# An antibody Fv against a colicin E3-like ribonuclease domain

The binder covers a stretch of β-strands and adjoining loops on a bacterial colicin E3-like ribonuclease domain-containing protein. This surface mixes arginines and lysines with a patch of nonpolar side chains and a few polar or acidic ones.

Target sequence: MRVTRLPVPNPSYLDSAEYLGFVHGAKRWRSQCGQRLYTWDSYHGEIEVFNKRGRHVGVLDALSGNMIKEAVKGRKIDV

Starting Fv: VH: QITLKESGPTLVKPTQTLTLTCTVSGFSLADDDVHWIRQPPGKALEWLGVIEEDGDTDYNAAFMSRLTITKDNSKNQVVLTMNNMDPVDTATYYCAREADSGYFLDYWGQGTLVTVSS VL: DIQMTQSPSSLSASVGDRVTITCKASQDVLNMLAWYQQKPGKAPKLLIYDSANLHTGVPDRFSGSGYGTDFTFTISSLQPEDIATYFCQQYFDYPYTFGQGTKLEIK

Computed backbone of the complex, before any changes:
């Protein structure tokens, strides 16, 4: 079975964020205030949110930027 | 039943090193994070730091130069060490467990008052 | 660091009154905000986590709301045993930071 990967929409909430390039094999963005890091979940088409220390704090809708899922404790990214 | 209890000296002289022990029961230090928080008399609570289940630590930058948190999982003990104590460090010191389901602190020890004076 | 500002600093109310306390964060903390009750000489007791969820065993007269930077804590009908200091705490990022507290007294 082929797994469908969803691209980042154009436009998207990430348009206002600073693109950092590939970090540890995945695209990463930083919020304007610098307090959040974002990654793209291409499987669900969603924005994963981390604090500046790499702890997962929630999931945002790709268009609106509204919180759609709560933090998953233990989910981390390297910073 | 989850419990945490702080123990150690109640009086420390300026410049001395404070060592406090948090003894836990009802959960494993290998699974859960433990935080240290203090409360100066009549003032707001101040977060000092955390030791995570894997032994990694994070410290409040205001204290990190003189603060060390360690643990011994087999003894159910988390140890706070704070160097160069000053009268302004007089406070009640608490340890607290981070919840399984989130980053909030769901169970606290009773606290121990540490007075720093000559 | 994320600053937590509570209002009011103290409050006097009668049994049965509705009590409201507010907390403002200096930056967006999502719903990652807890409310604690602390009685004199005792450890803080968690009442509400994630802005609005009651911790186990907490009476339903306590409630919370808010998202982002502005949060509200309410006691729907004040009871004599609710005399305490109440404070908010953000856990979005380290250092965890606390409001200065609201001392609640009965008239």
């Amino acid at each position: 079975m082929r797994v469908t990967r969803l691209p980042v929409p154009n436009p998207s909430y990430l348009d206002s964020a600073e693109y950092l390039g590939f970090v540890h094999g995945a695209k990463r963005w930083r919020s304007q205030c610098g307090q959040r890091l974002y990654t793209w979940d291409s499987y669900h088409g969603e924005i994963e949110v981390f604090n500046k220390r790499g702890r997962h704090v929630g999931v945002l809708d790709a268009l609106s930027g509204n919180m759609i899922k709560e933090a998953v404790k233990g989910r981390k990214i390297d910073v | 039943q989850i419990t945490l209890k702080e123990s150690g000296p109640t009086l420390v002289k300026p410049t001395q090193t404070l060592t406090l022990t948090c003894t836990v029961s009802g959960f494993s230090l290998a699974d859960d994070d433990v935080h240290w928080i203090r409360q100066p008399p009549g003032k707001a609570l101040e977060w000092l730091g955390v030791i995570e289940e894997d032994g990694d630590t994070d410290y409040n930058a205001a204290f990190m130069s003189r603060l060390t948190i360690t643990k011994d999982n087999s003894k159910n003990q988390v140890v706070l060490t704070m160097n160069n104590m000053d009268p302004v460090d007089t406070a009640t010191y608490y340890c607290a467990r981070e919840a399984d389901s989130g980053y909030f602190l769901d169970y606290w020890g009773q606290g121990t008052l540490v007075t720093v004076s000559s | 660091d994320i600053q937590m500002t509570q209002s009011p600093s103290s409050l006097s109310a009668s049994v049965g009154d509705r009590v409201t306390i507010t907390c403002k964060a200096s930056q967006d903390v999502l719903n990652m905000l807890a409310w604690y009750q602390q009685k004199p000489g005792k450890a803080p007791k968690l009442l509400i986590y994630d802005s609005a969820n009651l911790h186990t065993g907490v009476p339903d007269r306590f409630s919370g709301s808010g998202y982002g930077t502005d949060f509200t804590f309410t006691i729907s009908s004040l009871q004599p045993e609710d005399i305490a200091t109440y404070f908010c705490q953000q856990y979005f990022d380290y250092p965890y930071t606390f409001g200065q507290g609201t001392k609640l007294e009965i008239k």

Structures and outcomes alike come from a prediction model, with no assay behind them. Binder residues carry H: for the heavy chain or L: for the light chain, and residues without a prefix belong to the target. Numbering runs sequentially along each chain, following no antibody scheme.

In the starting design, CDR-H3 lies against Arg55 and Lys73, CDR-L3 runs along Asn51, Lys52 and Arg53, and CDR-L1 faces Arg36, Val57 and Met67. Each variant is made from, and compared with, the current lead, meaning the best design so far.

## The nonpolar patch and Lys73

L:L30F, in CDR-L1, improves predicted binding and becomes the current lead. L:Leu30 rests against Arg36, Val57 and Met67, whereas the phenylalanine meets Arg36, Leu60 and Met67. Nearby, L:Gln27 loses its hydrogen bond to Gln35. The broader ring probably covers this largely nonpolar patch more fully, and it offers a flat face that suits an arginine neighbour.

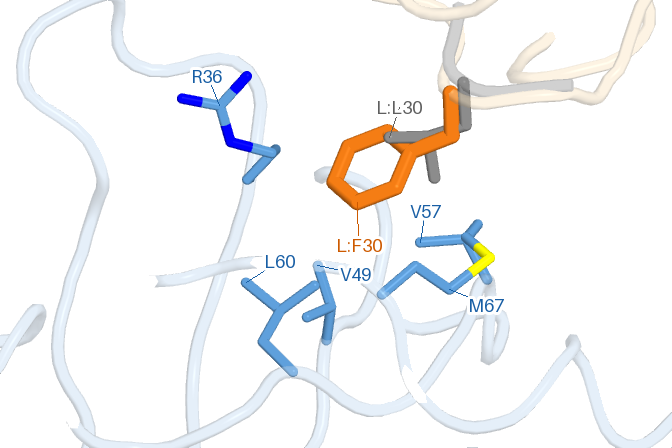
L:L30F beside Arg36, Val49, Val57, Leu60 and Met67, with the old side chain gray, the new one orange and target residues blue. In every panel, a dashed line is a polar contact in that particular model; the text counts only contacts that most of the models share.

With H:E98Y, in CDR-H3, computed binding goes down sharply. H:Glu98 lies along Lys73 and forms a salt bridge with it, while the variant cannot be placed reliably on the target. Tyrosine removes the negative charge and adds bulk, and this variant alone cannot separate the two effects.

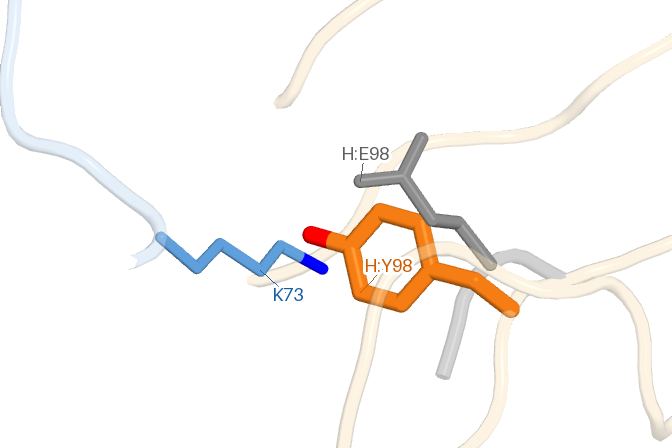
H:E98Y near Lys73, with the variant laid onto the earlier design's pose.

The CDR-L3 edit L:F92S scores below the current lead. L:Phe92 presses against Arg36, Asn51 and Val57 and has a backbone hydrogen bond to Asn51. Serine replaces all this with a hydrogen bond to Arg36. Elsewhere, L:Asp28 gains a backbone hydrogen bond to Arg36, L:Phe30 reaches Val57 and L:Asn31 hydrogen-bonds to Glu70, but these additions apparently cannot make up for the missing ring.

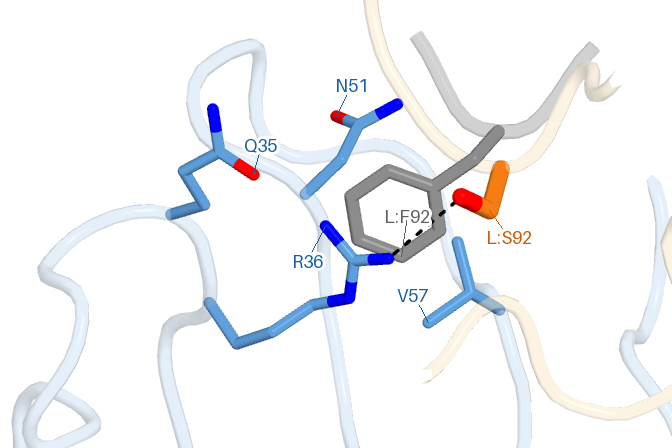
L:F92S with Gln35, Arg36, Asn51 and Val57.

Predicted binding is essentially unchanged by L:Q27T in CDR-L1, so the glutamine stays. It lies against Gln35, which the shorter threonine only grazes. That contact seems to contribute little.

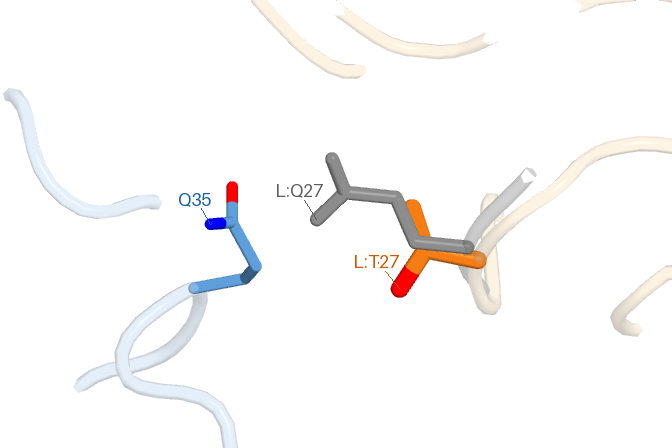
L:Q27T next to Gln35.

Back in CDR-H3, H:E98Q gives a far lower predicted affinity. Again no dependable binding pose emerges, so there are no new contacts to set against the glutamate's salt bridge with Lys73. Glutamine is almost the same size as glutamate but neutral. Taken with the tyrosine result, this points to lost charge as the likely common cause, since extra bulk cannot explain both.

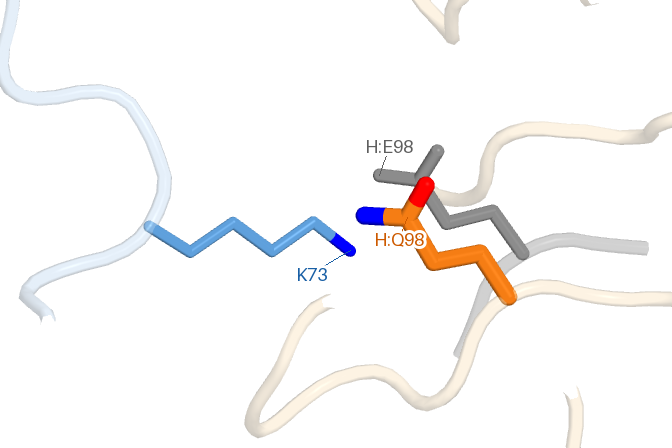
H:E98Q beside Lys73.

## The loop from Met67 to Lys73

L:N31L, in CDR-L1, scores about level with the current lead and is not kept. The asparagine only brushes Met67 and Glu70, whereas leucine settles against both. Meanwhile, H:Tyr103 loses its hydrogen bond to the His56 backbone. The gain and loss may cancel, or both may be minor.

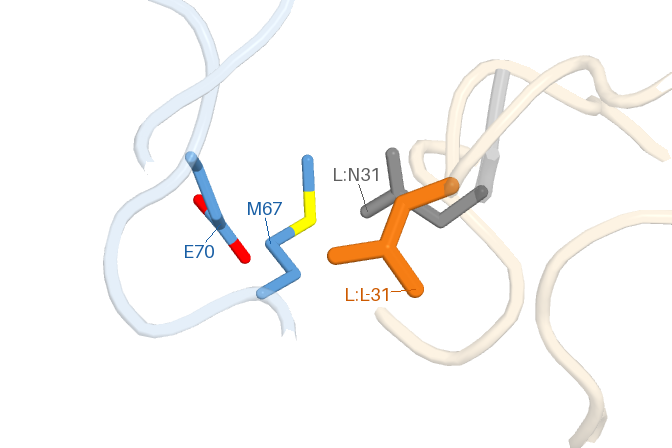
L:N31L with Met67 and Glu70.

Computed binding goes up greatly with L:N53K in CDR-L2, and the current lead now carries L:L30F/L:N53K. L:Asn53 has no lasting contact with the target, but the longer, positively charged lysine forms a salt bridge with Glu70. In the starting structure Glu70 sits close to L:Asp50, so the lysine may also soften a repulsion between these acids. The gain comes even though L:Phe30 loses contact with Met67.

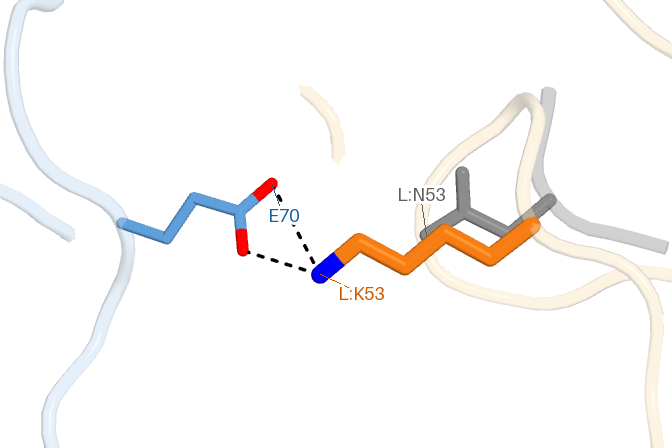
L:N53K beside Glu70.

H:S101D, in CDR-H3, leaves predicted affinity about where it is, and serine is retained. Both side chains only skim Lys73. An acid near a lysine looks attractive on paper, but no salt bridge forms here, presumably because the geometry does not bring the charges together.

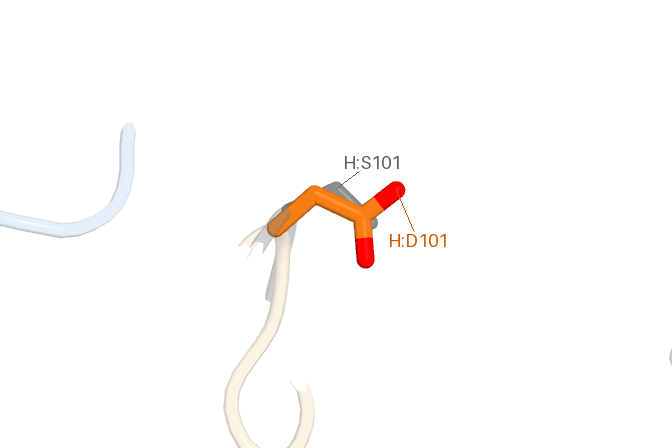
H:S101D, with no target residue close enough to be drawn.

Returning to CDR-L2, L:K53Y reduces predicted binding. Tyrosine still reaches Glu70, leaning on it and making a hydrogen bond, but the salt bridge is gone. Since lysine outscores both asparagine and tyrosine, positive charge appears to matter beyond simply touching Glu70. The lysine stays.

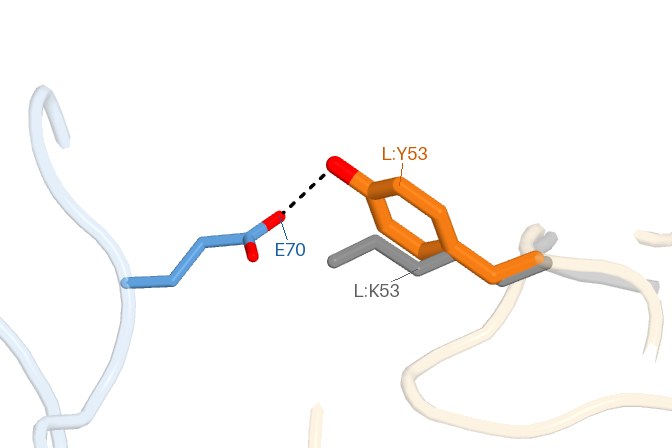
L:K53Y next to Glu70.

## Around Arg55 and Val57

L:F92L, in CDR-L3, scores below the current lead. Leucine preserves the backbone hydrogen bond to Asn51 and the contact with Val57, but no longer lies against Asn51. Its neighbour L:Asp93 loses a hydrogen bond to Asn51 and a salt bridge with Lys52, and L:Asn31 parts from Met67. On the heavy chain, H:Asp33 and H:Glu98 gain salt bridges with Arg55 and H:Asp58 moves against Arg53, evidently without compensating. As serine also falls short, the position seems to favor an aromatic ring, with nonpolar character alone being insufficient.

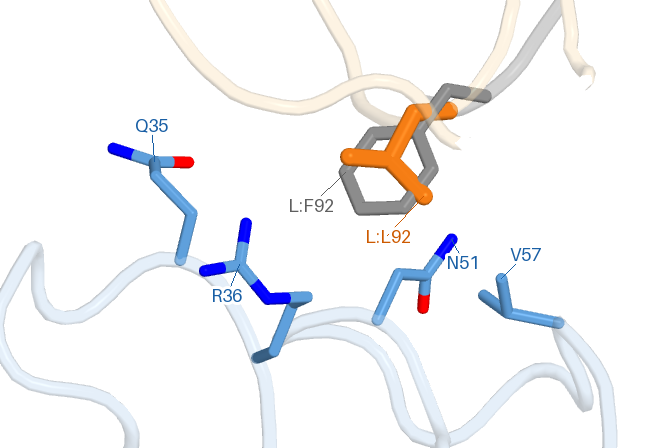
L:F92L among Gln35, Arg36, Asn51 and Val57.

Predicted affinity is higher with the CDR-L1 edit L:M32L, which joins the current lead. Methionine and leucine both sit against Val57, so the visible differences lie around them: L:Phe30 picks up Val49 and Leu60, and L:Phe92 picks up Arg36. A plausible reading is that the shorter, branched leucine lets both rings seat more snugly.

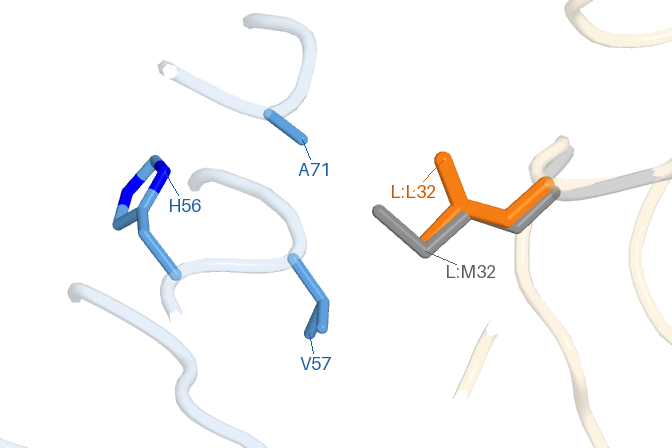
L:M32L with His56, Val57 and Ala71.

L:Y94W, in CDR-L3, makes no appreciable difference to computed binding and is set aside. Both residues lie along Arg53 and make a backbone hydrogen bond to it. Tryptophan trades the tyrosine's hydrogen bond to Arg55 for packing against that side chain. In addition, H:Glu98 closes on Lys73 and L:Asp93 on Arg53, while L:Phe30 leaves Leu60. Either aromatic seems to suit these arginines.

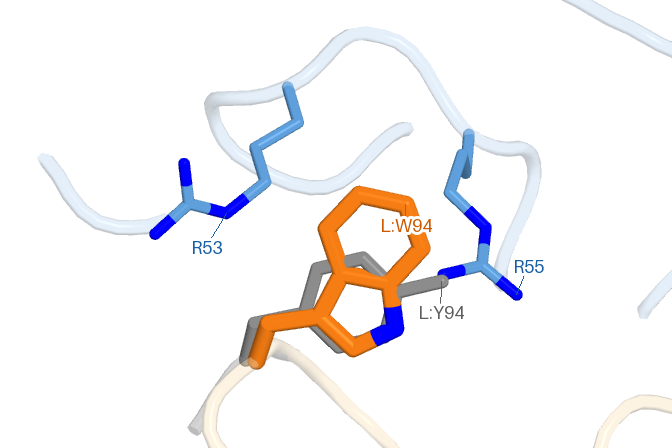
L:Y94W beside Arg53 and Arg55.

The CDR-H3 variant H:S101T also scores on a par with the current lead, which stays as it is. Threonine, like serine and aspartate, hardly reaches Lys73. This position probably lies too far from the target for such small side chains to matter.

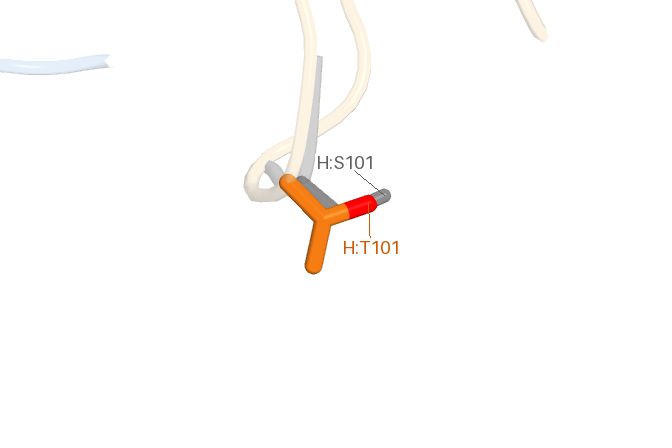
H:S101T, with no target residue near enough to be shown.

L:F30L restores the original CDR-L1 residue, and predicted binding is reduced. In the current lead the phenylalanine spans Arg36, Val49, Val57, Leu60 and Met67, while leucine reaches only Val57. L:Phe92 also loses Arg36, and L:Asp93 its salt bridge with Lys52. A new salt bridge from L:Asp28 to Arg36 and closer contact between H:Glu98 and Lys73 do not appear to repay this. The ring's advantage thus persists alongside the later edits, and it stays.

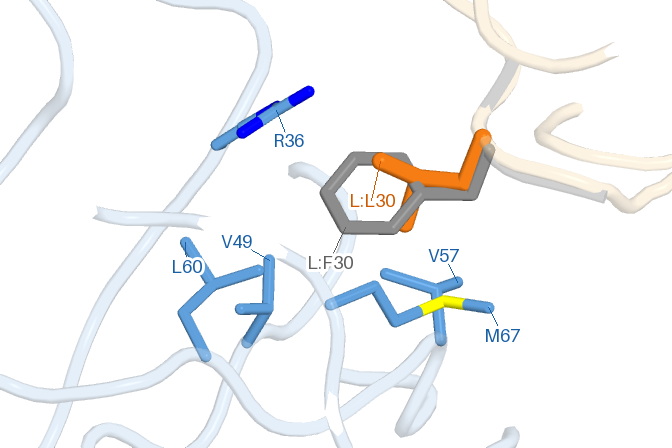
L:F30L facing Arg36, Val49, Val57, Leu60 and Met67.

In the same loop, L:L32P sends computed binding far down. The leucine rests on Val57, but the proline variant yields no trustworthy pose to inspect. Proline restricts the backbone and lacks an amide hydrogen, so it may distort a loop that accommodates both methionine and leucine.

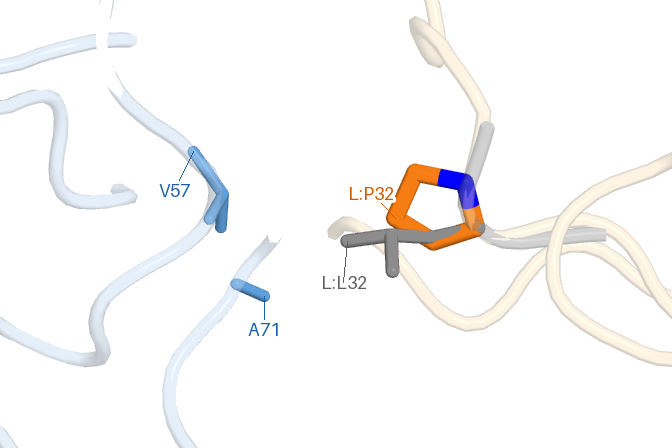
L:L32P near Val57 and Ala71, with the variant laid onto the earlier design's pose.

## CDR-H3 against Lys73

H:A99E leaves predicted binding essentially unchanged and is not carried forward. The backbone hydrogen bond to Lys73 persists, and the glutamate side chain finds no partner on the target. L:Tyr91 gains a backbone hydrogen bond to Arg55, with no evident benefit.

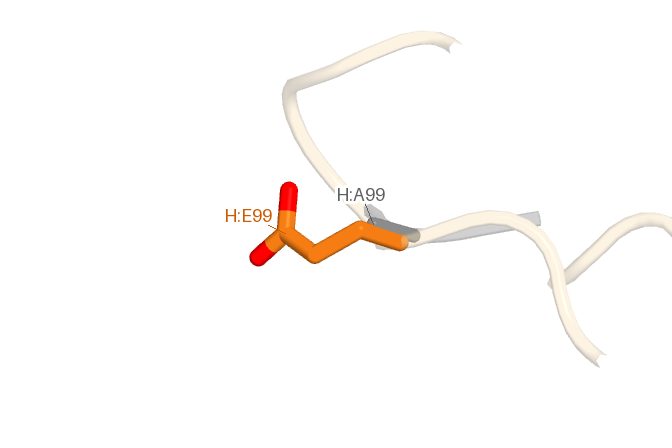
H:A99E, with no target residue within drawing distance.

Predicted affinity is much lower for H:Y103S. The tyrosine lies against Arg55 and Lys73 and hydrogen-bonds to the His56 backbone, whereas serine merely grazes Ala71. The binder shifts on the target, losing the backbone hydrogen bond from H:Gly102 to Lys73, the hydrogen bond from L:Asn31 to Glu70 and the contact of framework residue L:Tyr67 with Met67. New salt bridges link H:Glu52 to Arg55 and Lys76, and H:Asp56 to Lys76, without rescuing the variant. Such widespread changes suggest that the tyrosine helps set the orientation of the whole Fv.

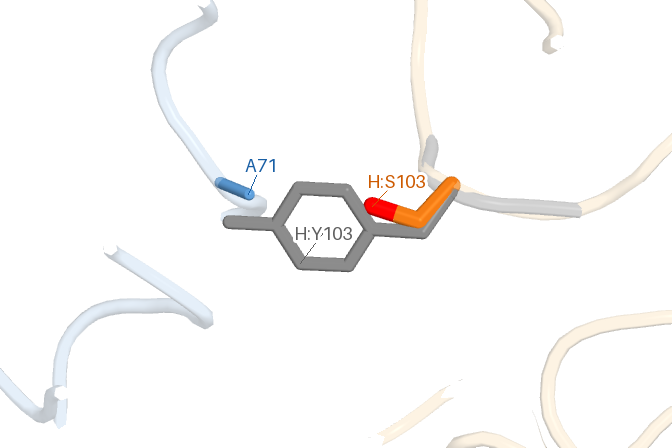
H:Y103S near Ala71, with the old binder laid onto the new pose.

H:A99D scores about the same as the current lead, so alanine remains. The position again keeps its backbone hydrogen bond to Lys73. Around that lysine, H:Asp33 gains a salt bridge and H:Glu98 packs closer, while H:Gly102 loses its backbone hydrogen bond. L:Phe92 also slips off Arg36. Alanine, glutamate and aspartate perform alike, which fits a position that works through its main chain.

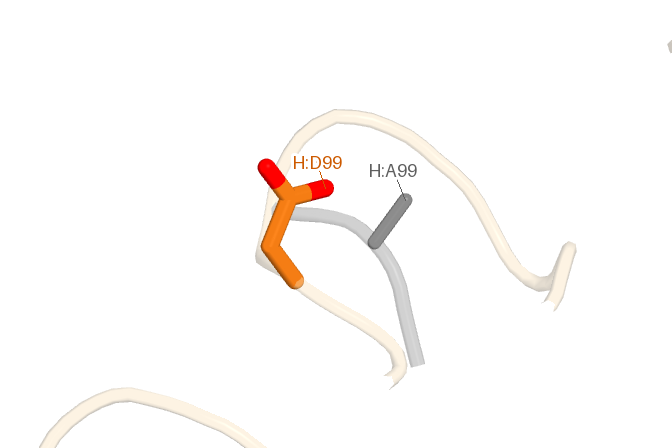
H:A99D, with no target residue close enough to appear.

## The whole interface

The best design overall is L:L30F/L:M32L/L:N53K, whose predicted binding is far above that of the starting Fv and whose interface is modelled with confidence.

Final Fv: VH: QITLKESGPTLVKPTQTLTLTCTVSGFSLADDDVHWIRQPPGKALEWLGVIEEDGDTDYNAAFMSRLTITKDNSKNQVVLTMNNMDPVDTATYYCAREADSGYFLDYWGQGTLVTVSS VL: DIQMTQSPSSLSASVGDRVTITCKASQDVFNLLAWYQQKPGKAPKLLIYDSAKLHTGVPDRFSGSGYGTDFTFTISSLQPEDIATYFCQQYFDYPYTFGQGTKLEIK

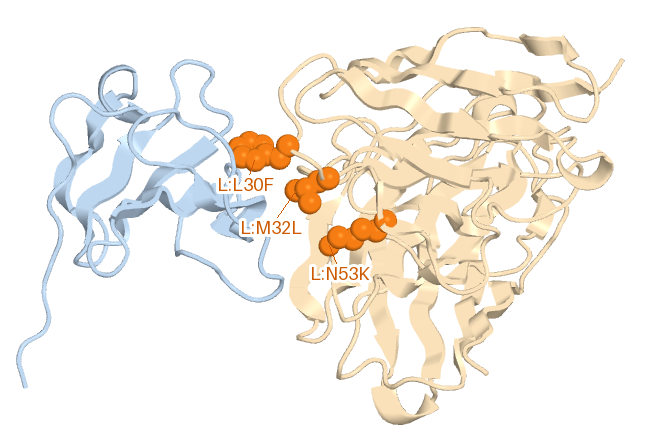
The whole final complex, with the target pale blue, the binder pale orange and the side chains changed by L:L30F/L:M32L/L:N53K as orange spheres.

Over the patch around Val57 and Arg36, the predictions favor broad nonpolar coverage: aromatic rings at L:Phe30 and L:Phe92, with the branched L:Leu32 beside them. On the neighbouring loop they favor charges that reach a specific partner, namely negative H:Glu98 for Lys73 and positive L:Lys53 for Glu70. They also strongly favor keeping H:Tyr103, which combines a ring against Arg55 and Lys73 with a hydrogen bond to the His56 backbone.

The substitutions tried at L:Gln27, L:Asn31, L:Tyr94, H:Ala99 and H:Ser101 are tolerated but bring no computed gain, even when they add acid near this basic surface. To preserve predicted affinity, avoid shrinking either phenylalanine or neutralizing L:Lys53. Above all, avoid removing the charge of H:Glu98, cutting back the ring of H:Tyr103 or putting proline in place of L:Leu32.